The target is a carboxymuconolactone decarboxylase-like domain-containing protein.

Target sequence: MCLLNIVDENNAMGAVQITYREIKSVFGVIPTGFKLWSIEPDMLQHHWEDVKQSLSQDAEMQKFNAIMRYLISEIEGCDYCVGFNSGLLINVFGMTQEELFNMAREPQSAPLSDIQKAHLLFALKVVNEPKNINSSDVDKLRALNMSDQEIFQLAHKSAKLAMTDMLLTAFKVQD

Starting minibinder sequence: MSRRFKRRWRRFFRKFLRFFRRGGGAADFDEFIRNNDLTTDQKFFSMYAKTLLELVEKEEAEQ

This is the structural model for those sequences.
């Protein structure tokens, strides 16, 4: 389901076909959420590269990323994204529904290291209240030995996750 | 989340948890997929979750 004319798996040609083959080799299917990007083949490839990079990270980062995606999906109201990410947190990382509910209300309760909590809170503030980011926010991360490059990468990642959720919601992408 | 979408995912997650909590590890995943009539996105979730479970198990064994 999608409000735009996406490239169906059976009709994919050229670059889209190549990318879809890679996606299918990893997941066995072409996820509904990837098909929106098929309208622009270069964007599909970039989106797939982001997912591949995310999958290559260690277990600690997978947990952090799932928590960040879950909380951003609650902010953006992307039901598909909430379902997917809450599912991972429960089924892979052993969280309860009560813990997810509490964490959505109070992100500082996330089962993460103090350093990762600081990263998470900054990432969420970028999405929730970008106008209120100030030097104190940035200096807290510098005090944790983050470079300006790393700080921007974190902010960029959170904004890109929010963009993804916004587009999936806007164009009614669902299975 | 719509009521219908939320109910579908809850039913799926209950099957997923039951299978893996009874001692089914990531290695039994192909059997789970074969024995359940999964939607495209349920298959996607399952393969993603399998990848992460294998990673977690590997790193725990290295400790």
């Amino acid at each position: 389901m999608c409000l735009l004319n996406i490239v169906d798996e059976n009709n994919a040609m050229g670059a889209v076909q190549i990318t879809y083959r890679e996606i299918k080799s990893v997941f066995g299917v072409i996820p509904t959420g990837f098909k929106l990007w098929s309208i622009e083949p270069d964007m599909l490839q970039h989106h797939w590269e982001d997912v591949k990079q995310s999958l290559s990270q260690d277990a600690e980062m997978q947990k952090f990323n799932a928590i960040m995606r879950y909380l951003i999906s609650e902010i953006e109201g992307c039901d598909y994204c909430v379902g997917f990410n809450s599912g991972l947190l429960i089924n892979v990382f052993g969280m309860t529904q009560e813990e997810l509910f509490n964490m959505a209300r109070e992100p500082q309760s996330a089962p993460l290291s103090d350093i990762q909590k600081a990263h998470l809170l900054f990432a969420l503030k970028v999405v929730n209240e970008p106008k209120n980011i100030n030097s104190s926010d940035v200096d807290k991360l510098r005090a944790l030995n983050m470079s300006d490059q790393e700080i921007f990468q974190l902010a960029h990642k959170s904004a890109k996750l929010a963009m993804t959720d916004m587009l999936l919601t806007a164009f009614k992408v669902q299975d | 989340m719509s009521r219908r979408f939320k109910r579908r995912w809850r039913r799926f997650f209950r099957k997923f948890l039951r299978f893996f909590r009874r001692g089914g590890g990531a290695a039994d995943f192909d059997e789970f997929i074969r024995n359940n009539d999964l939607t495209t996105d349920q298959k996607f979730f399952s393969m993603y979750a399998k990848t992460l479970l294998e990673l977690v198990e590997k790193e725990e064994a290295e400790q």

All structures and binding effects described here are computed predictions, and none has been measured in an experiment.

Q: In step 1, the starting binder is the baseline and receives Ser2→Arg, Thr40→Ile and Lys43→Arg. Its Ser2 grazes target Asp79, while its Thr40 and Lys43 rest against target Val29. What happens?

A: Predicted binding is essentially unchanged, and the baseline stays. Arg2 forms a salt bridge with target Asp79, and Ile40 and Arg43 still lean on target Val29. The new charge pair may add little because water competes for both partners.

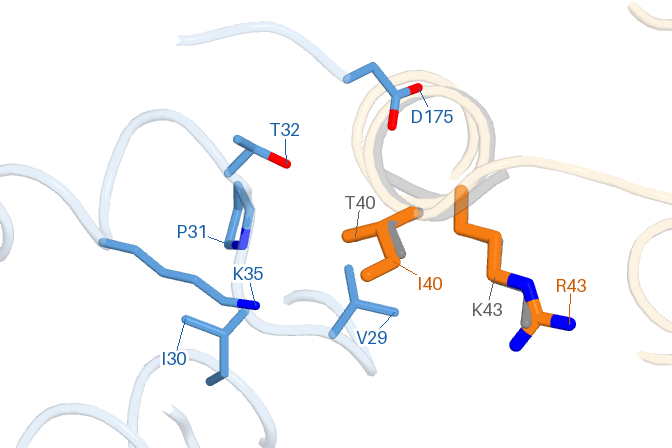
Thr40→Ile and Lys43→Arg near target Val29, Pro31 and Asp175, with old side chains in gray, new ones in orange and target residues in blue. These views use one predicted model apiece and draw its polar contacts as dashes; the description keeps to bonds found in a majority of the models.

Q: Step 2 combines Met1→His, Ala49→Asp and Val56→Tyr. The old residues make only glancing contact: Met1 with target Asp79, Ala49 with target Leu88 and Val92, and Val56 with target Ala59, Val92 and Phe93. How does the variant fare?

A: Predicted binding is greatly reduced, and the mutations are dropped. The variant cannot be placed reliably on the target, so its contacts are unknown. Asp49 plausibly puts a charge against hydrophobic side chains, and Tyr56 may be too bulky, but neither is tested alone.

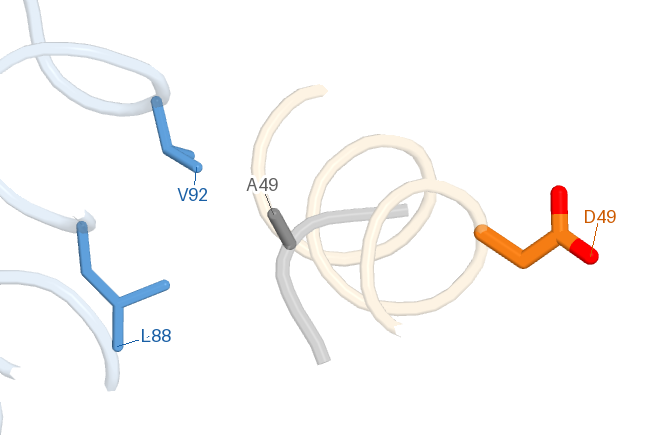
Ala49→Asp beside target Leu88 and Val92, with the variant overlaid on the baseline's pose.

Q: Step 3 pairs Met1→Asn with Phe44→Ile. Binder Met1 brushes target Asp79, and Phe44, in the binder's third helix, sits among target Phe27, Pro31, Phe34 and Phe84. What is the effect?

A: The pair is predicted to be very harmful and is not kept. No dependable bound arrangement emerges. A likely cause is that short, branched isoleucine cannot fill an aromatic pocket as a phenyl ring does, though Asn1 could contribute.

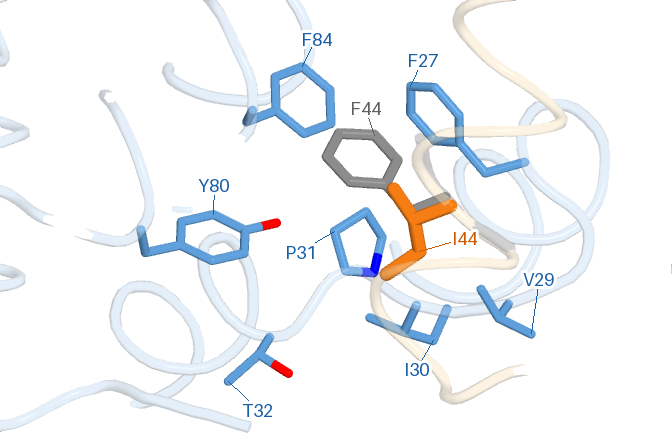
Phe44→Ile among target Phe27, Pro31, Tyr80 and Phe84.

Q: Step 4 makes Asp41→Asn alone. Binder Asp41 hydrogen-bonds to the side chain and backbone of target Thr32 and touches target Tyr80 and Asp175. Its backbone also bonds to Asp175, whose negative charge lies near its own. Does a neutral side chain make a difference?

A: Predicted affinity stays about the same, so Asp41 remains. Asn41 keeps the contacts with target Tyr80 and Asp175 and adds a hydrogen bond to the latter, but loses the bonds to target Thr32. Binder Trp9 also meets target Tyr80. Relief from repulsion may roughly offset the lost bonds.

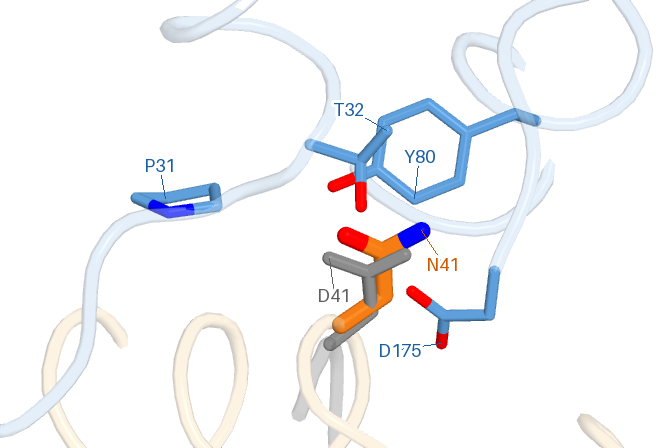
Asp41→Asn with target Pro31, Thr32, Tyr80 and Asp175.

Q: Step 5 tries Phe5→Val in the binder's first helix, where the ring lies against target Asp79 and Tyr80. What follows?

A: The mutation is predicted to be harmless, with no gain to carry forward. Val5 makes no lasting contact with the target, which suggests that the ring contributes little despite touching it.

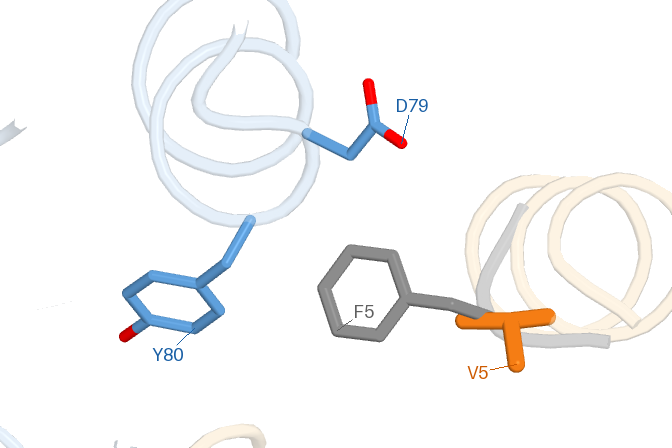
Phe5→Val next to target Asp79 and Tyr80.

Q: Step 6 brings Phe13→Met and Leu17→Thr to the same helix. Phe13 lies over target Gly87, and Leu17 against target Asn91. What is the result?

A: Predicted affinity increases greatly, and this variant becomes the baseline. Met13 still covers target Gly87, while Thr17 hydrogen-bonds to target Asn91. Elsewhere, binder Lys6 gains a salt bridge with target Asp79, and binder Trp9 a hydrogen bond to the backbone of target Gly83. A flexible methionine and a polar partner for the asparagine may let the whole helix settle better, though the credit belongs to the pair.

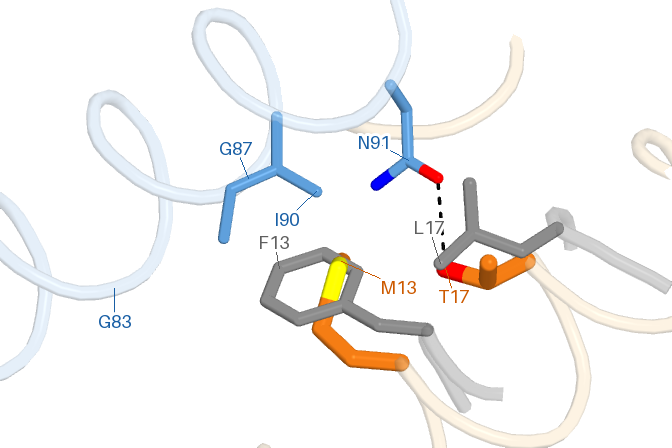
Phe13→Met and Leu17→Thr facing target Gly83, Gly87, Ile90 and Asn91.

Q: Step 7 introduces Gln42→Met, Phe45→Arg and Glu59→Asp. Gln42 skims target Asp175, Phe45 covers target Phe84, Gly87 and Leu88, and Glu59 touches target Ala59 and hydrogen-bonds to its backbone. How does this compare with the baseline?

A: The variant is predicted to bind far more weakly and is set aside. Its position on the target is uncertain. Placing charged arginine on a hydrophobic patch is the likeliest problem, although the other mutations may share the blame.

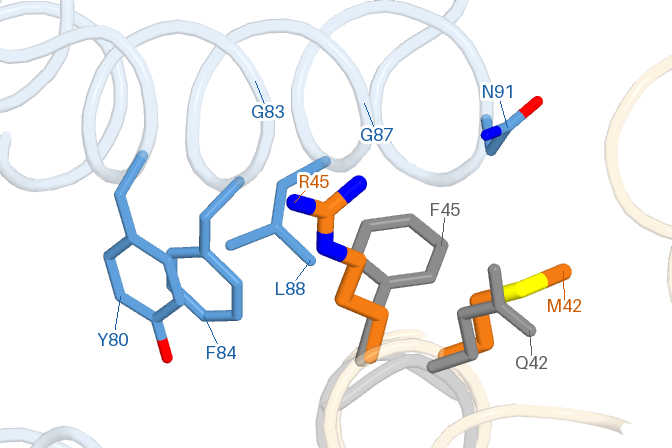
Phe45→Arg and Gln42→Met near target Tyr80, Phe84, Gly87 and Leu88.

Q: Step 8 tests Ser2→Arg by itself. In the current baseline, Ser2 touches and hydrogen-bonds to target Asp79. What does a positive charge do here?

A: Predicted binding is about unchanged, and Ser2 stays. Arg2 makes a salt bridge with target Asp79 and a hydrogen bond to the backbone of target Gly77. As in step 1, polar contacts near the binder's tip seem to count for little.

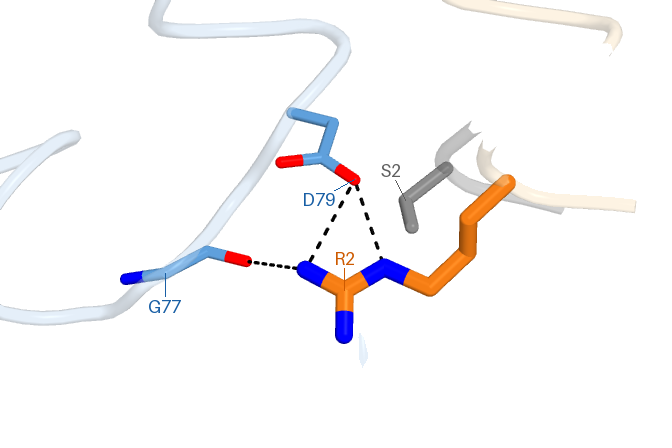
Ser2→Arg with target Gly77 and Asp79.

Q: Step 9 joins Met1→His with Thr17→Gln. Binder Met1 now rests on target Gln174, and Thr17 hydrogen-bonds to target Asn91. What changes?

A: The pair is predicted to be harmless, and the baseline is retained. His1 only grazes target Gln174, while Gln17 preserves the bond to target Asn91. Binder Met13 loses contact with target Gly87, and binder Thr40 loses its backbone bond to target Asp175. Position 17 appears to accept polar side chains of different lengths.

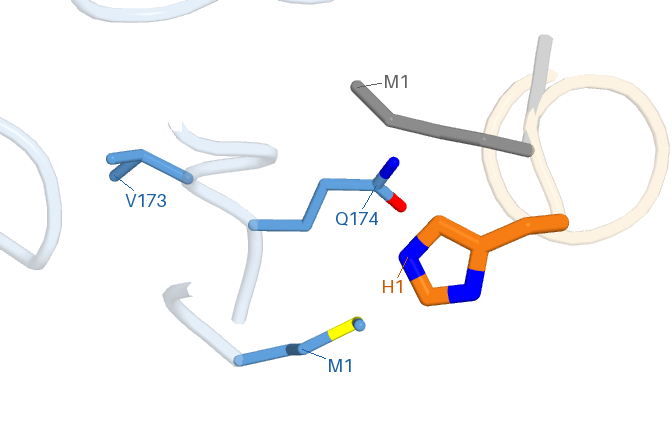
Binder Met1→His near the target's Met1, Val173 and Gln174.

Q: Step 10 makes Phe44→Leu and Tyr48→Ile. Phe44 contacts target Phe27, Pro31, Phe34 and Phe84, while Tyr48 contacts target Phe27, Leu55, Phe84 and Leu88. How do aliphatic side chains compare with rings?

A: Together they are predicted to diminish binding, so both rings stay. Leu44 no longer reaches target Phe34, nor Ile48 target Leu55, though their other contacts persist. Binder Phe5 also parts from target Asp79, and binder Leu52 from target Phe93. The smaller side chains probably leave this hydrophobic surface incompletely filled.

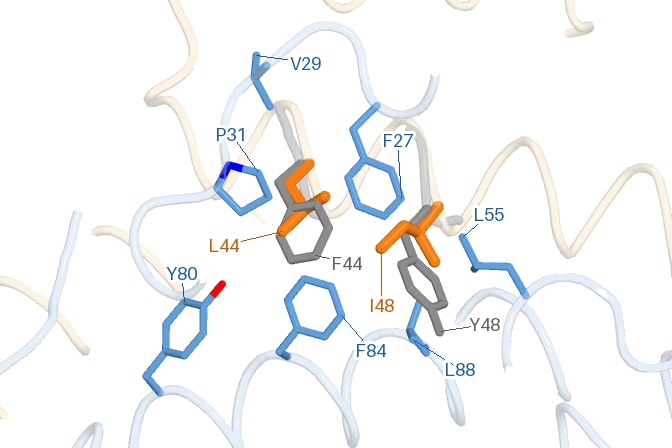
Phe44→Leu and Tyr48→Ile among target Phe27, Pro31, Leu55, Phe84 and Leu88.

Q: Step 11 combines Phe44→Met, Leu52→Asp and Leu55→Gln. Phe44 occupies the target's aromatic pocket, Leu52 nestles against target Gln62, Leu88, Val92 and Phe93, and binder Leu55 meets target Asp58 and Ala59. What is the outcome?

A: Predicted affinity decreases sharply, and none of the mutations is kept. There is no trustworthy bound structure to inspect. Burying Asp52 among mostly nonpolar residues would be costly, and losing the ring at position 44 may add to that cost.

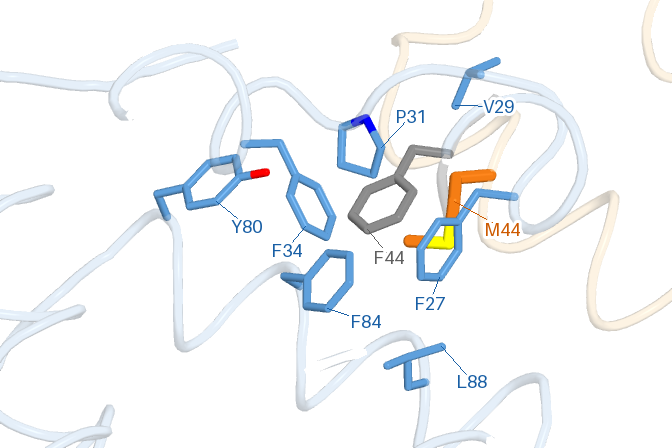
Phe44→Met with target Phe27, Pro31, Phe34 and Phe84.

Q: Step 12 tries Phe20→Arg in the binder's first helix. Phe20 has no consistent contact with the target. Does replacing it matter?

A: The mutation is predicted to boost binding and enters the baseline. Arg20 lies against target Asn91 and hydrogen-bonds to its backbone. A long hydrogen-bond donor can apparently reach a partner that the ring cannot use. This seems to outweigh the contacts lost between binder Phe5 and target Asp79 and between binder Leu53 and target Val92.

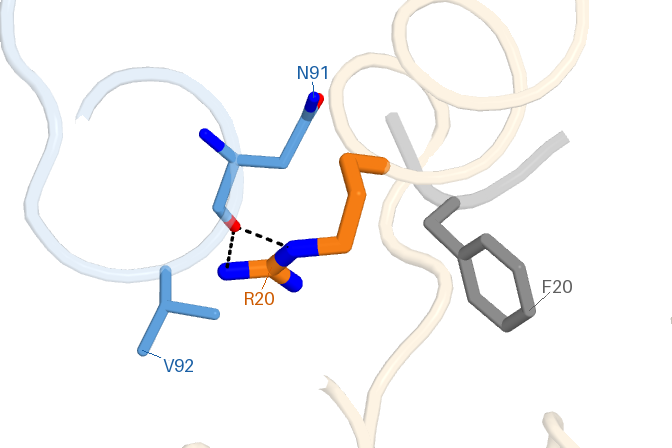
Phe20→Arg beside target Asn91 and Val92.

Q: Step 13 applies Arg20→Asn, Asp41→Asn and Val56→Lys. Arg20 bonds to the backbone of target Asn91, Asp41 engages target Thr32, Tyr80 and Asp175, and Val56 lightly touches target Ala59, Val92 and Phe93. What happens?

A: Predicted binding is strongly reduced, so the baseline holds. Neither Asn20 nor Asn41 keeps a stable target contact, Lys56 just brushes target Ala59, and binder Met1 loses a contact with target Tyr80. Since Asp41→Asn alone is tolerated in step 4, the shorter reach at position 20 or the new charge near a hydrophobic patch is more suspect. The mutations may also act jointly.

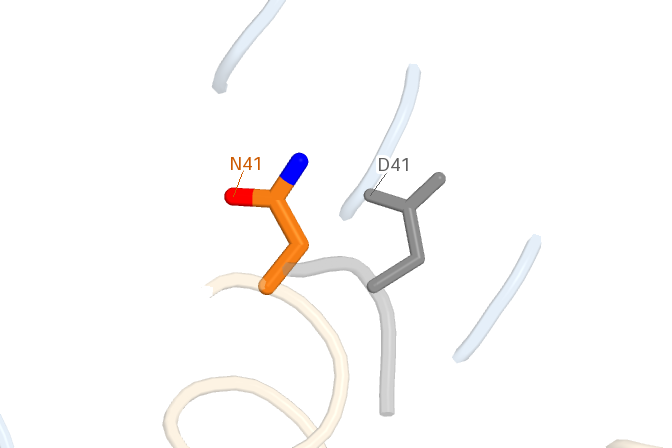
Asp41→Asn, with the baseline binder overlaid on the variant's pose and no target residues drawn.

Q: Step 14 makes Phe29→Val, Tyr48→Phe and Leu55→Ile. Phe29, in the binder's second helix, has no regular target contact. Tyr48 lies among target Phe27, Leu55, Phe84 and Leu88, and binder Leu55 touches target Asp58 and Ala59. How does this set fare?

A: The variant is predicted to bind more tightly and becomes the baseline. Phe48 keeps the tyrosine's neighbors, Ile55 additionally reaches target Gln62, and Val29 stays out of the interface. Binder Leu53 regains target Val92, while binder Met1 leaves target Tyr80. Removing a hydroxyl from nonpolar surroundings while keeping the ring may help, as may the fit of Ile55, but their effects cannot be separated.

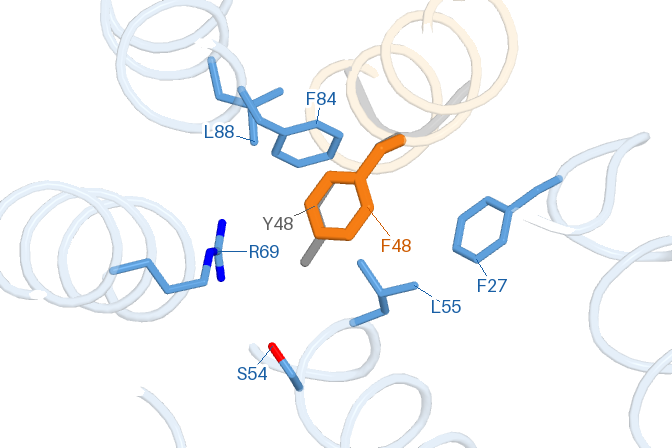
Tyr48→Phe among target Phe27, Leu55, Arg69, Phe84 and Leu88.

Q: Step 15 tests Glu59→Gln. Binder Glu59 touches target Ala59 and bonds to its backbone, while sitting near the like charge of target Asp58. What does removing the binder's charge here do?

A: Predicted affinity hardly moves, and Glu59 remains. Gln59 keeps the same interactions with target Ala59, and binder Met1 returns to target Tyr80. The repulsion is perhaps already screened by water.

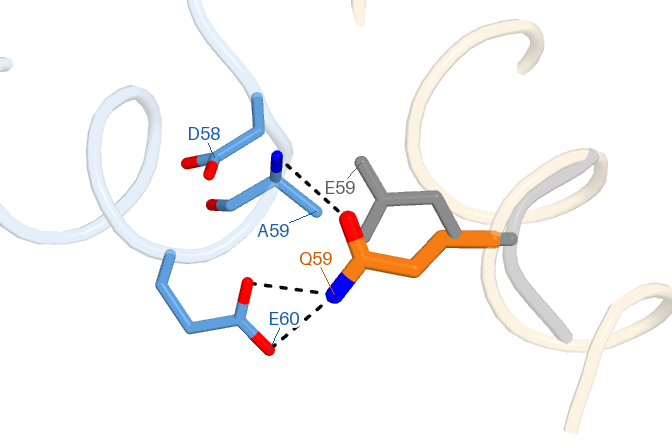
Glu59→Gln next to target Asp58, Ala59 and Glu60.

Q: Step 16 pairs Met1→Gln with Leu52→Met. Binder Met1 skims target Gln174, and Leu52 contacts target Gln62, Leu88, Val92 and Phe93. What is the effect?

A: Predicted binding is roughly unchanged, and the pair is not adopted. Gln1 has no persistent contact, and Met52 retains only target Gln62 and Val92. Binder Ser2 gains a hydrogen bond to target Asp79, while binder Phe44 loses touch with target Phe34. Methionine probably serves because it keeps position 52 hydrophobic, though the contacts do not explain why the losses cost so little.

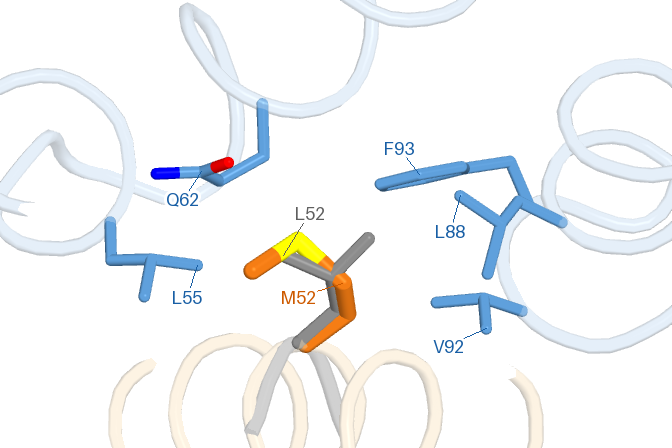
Leu52→Met among target Leu55, Gln62, Leu88, Val92 and Phe93.

The best design overall comes from step 14 and is predicted to bind far more tightly than the start, with a confidently modelled interface. It carries Phe13→Met, Leu17→Thr, Phe20→Arg, Phe29→Val, Tyr48→Phe and Leu55→Ile.

Final sequence: MSRRFKRRWRRFMRKFTRFRRRGGGAADVDEFIRNNDLTTDQKFFSMFAKTLLEIVEKEEAEQ

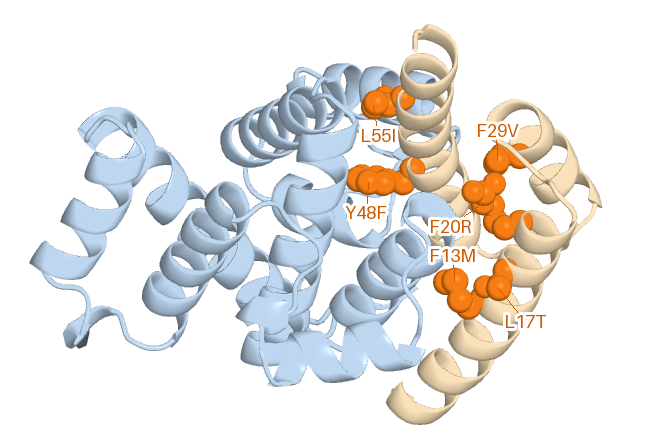
The whole final complex, with the target in pale blue, the binder in pale orange and side chains that differ from the start as orange spheres.

Against this target, the predictions favor a hydrophobic face on the binder's third helix. Aromatic rings at binder positions 44, 45 and 48 cover the surface around target Phe27, Phe84 and Leu88. Leucine or methionine suits position 52, with binder Leu53 and Ile55 extending the face. At position 41, either aspartate or asparagine can supply hydrogen bonds.

On the binder's first helix, the predictions favor methionine at 13 together with threonine or glutamine at 17, plus arginine at 20. The polar side chains bond to target Asn91, while binder Lys6 and Trp9 engage target Asp79 and Gly83. Binder positions 1, 2 and 5 appear permissive.

The changes to avoid, all inferred from combined mutations, are replacing the rings at 44 and 48 with smaller aliphatic side chains and putting charges at 45, 49, 52 or 56, beside the target's nonpolar surface.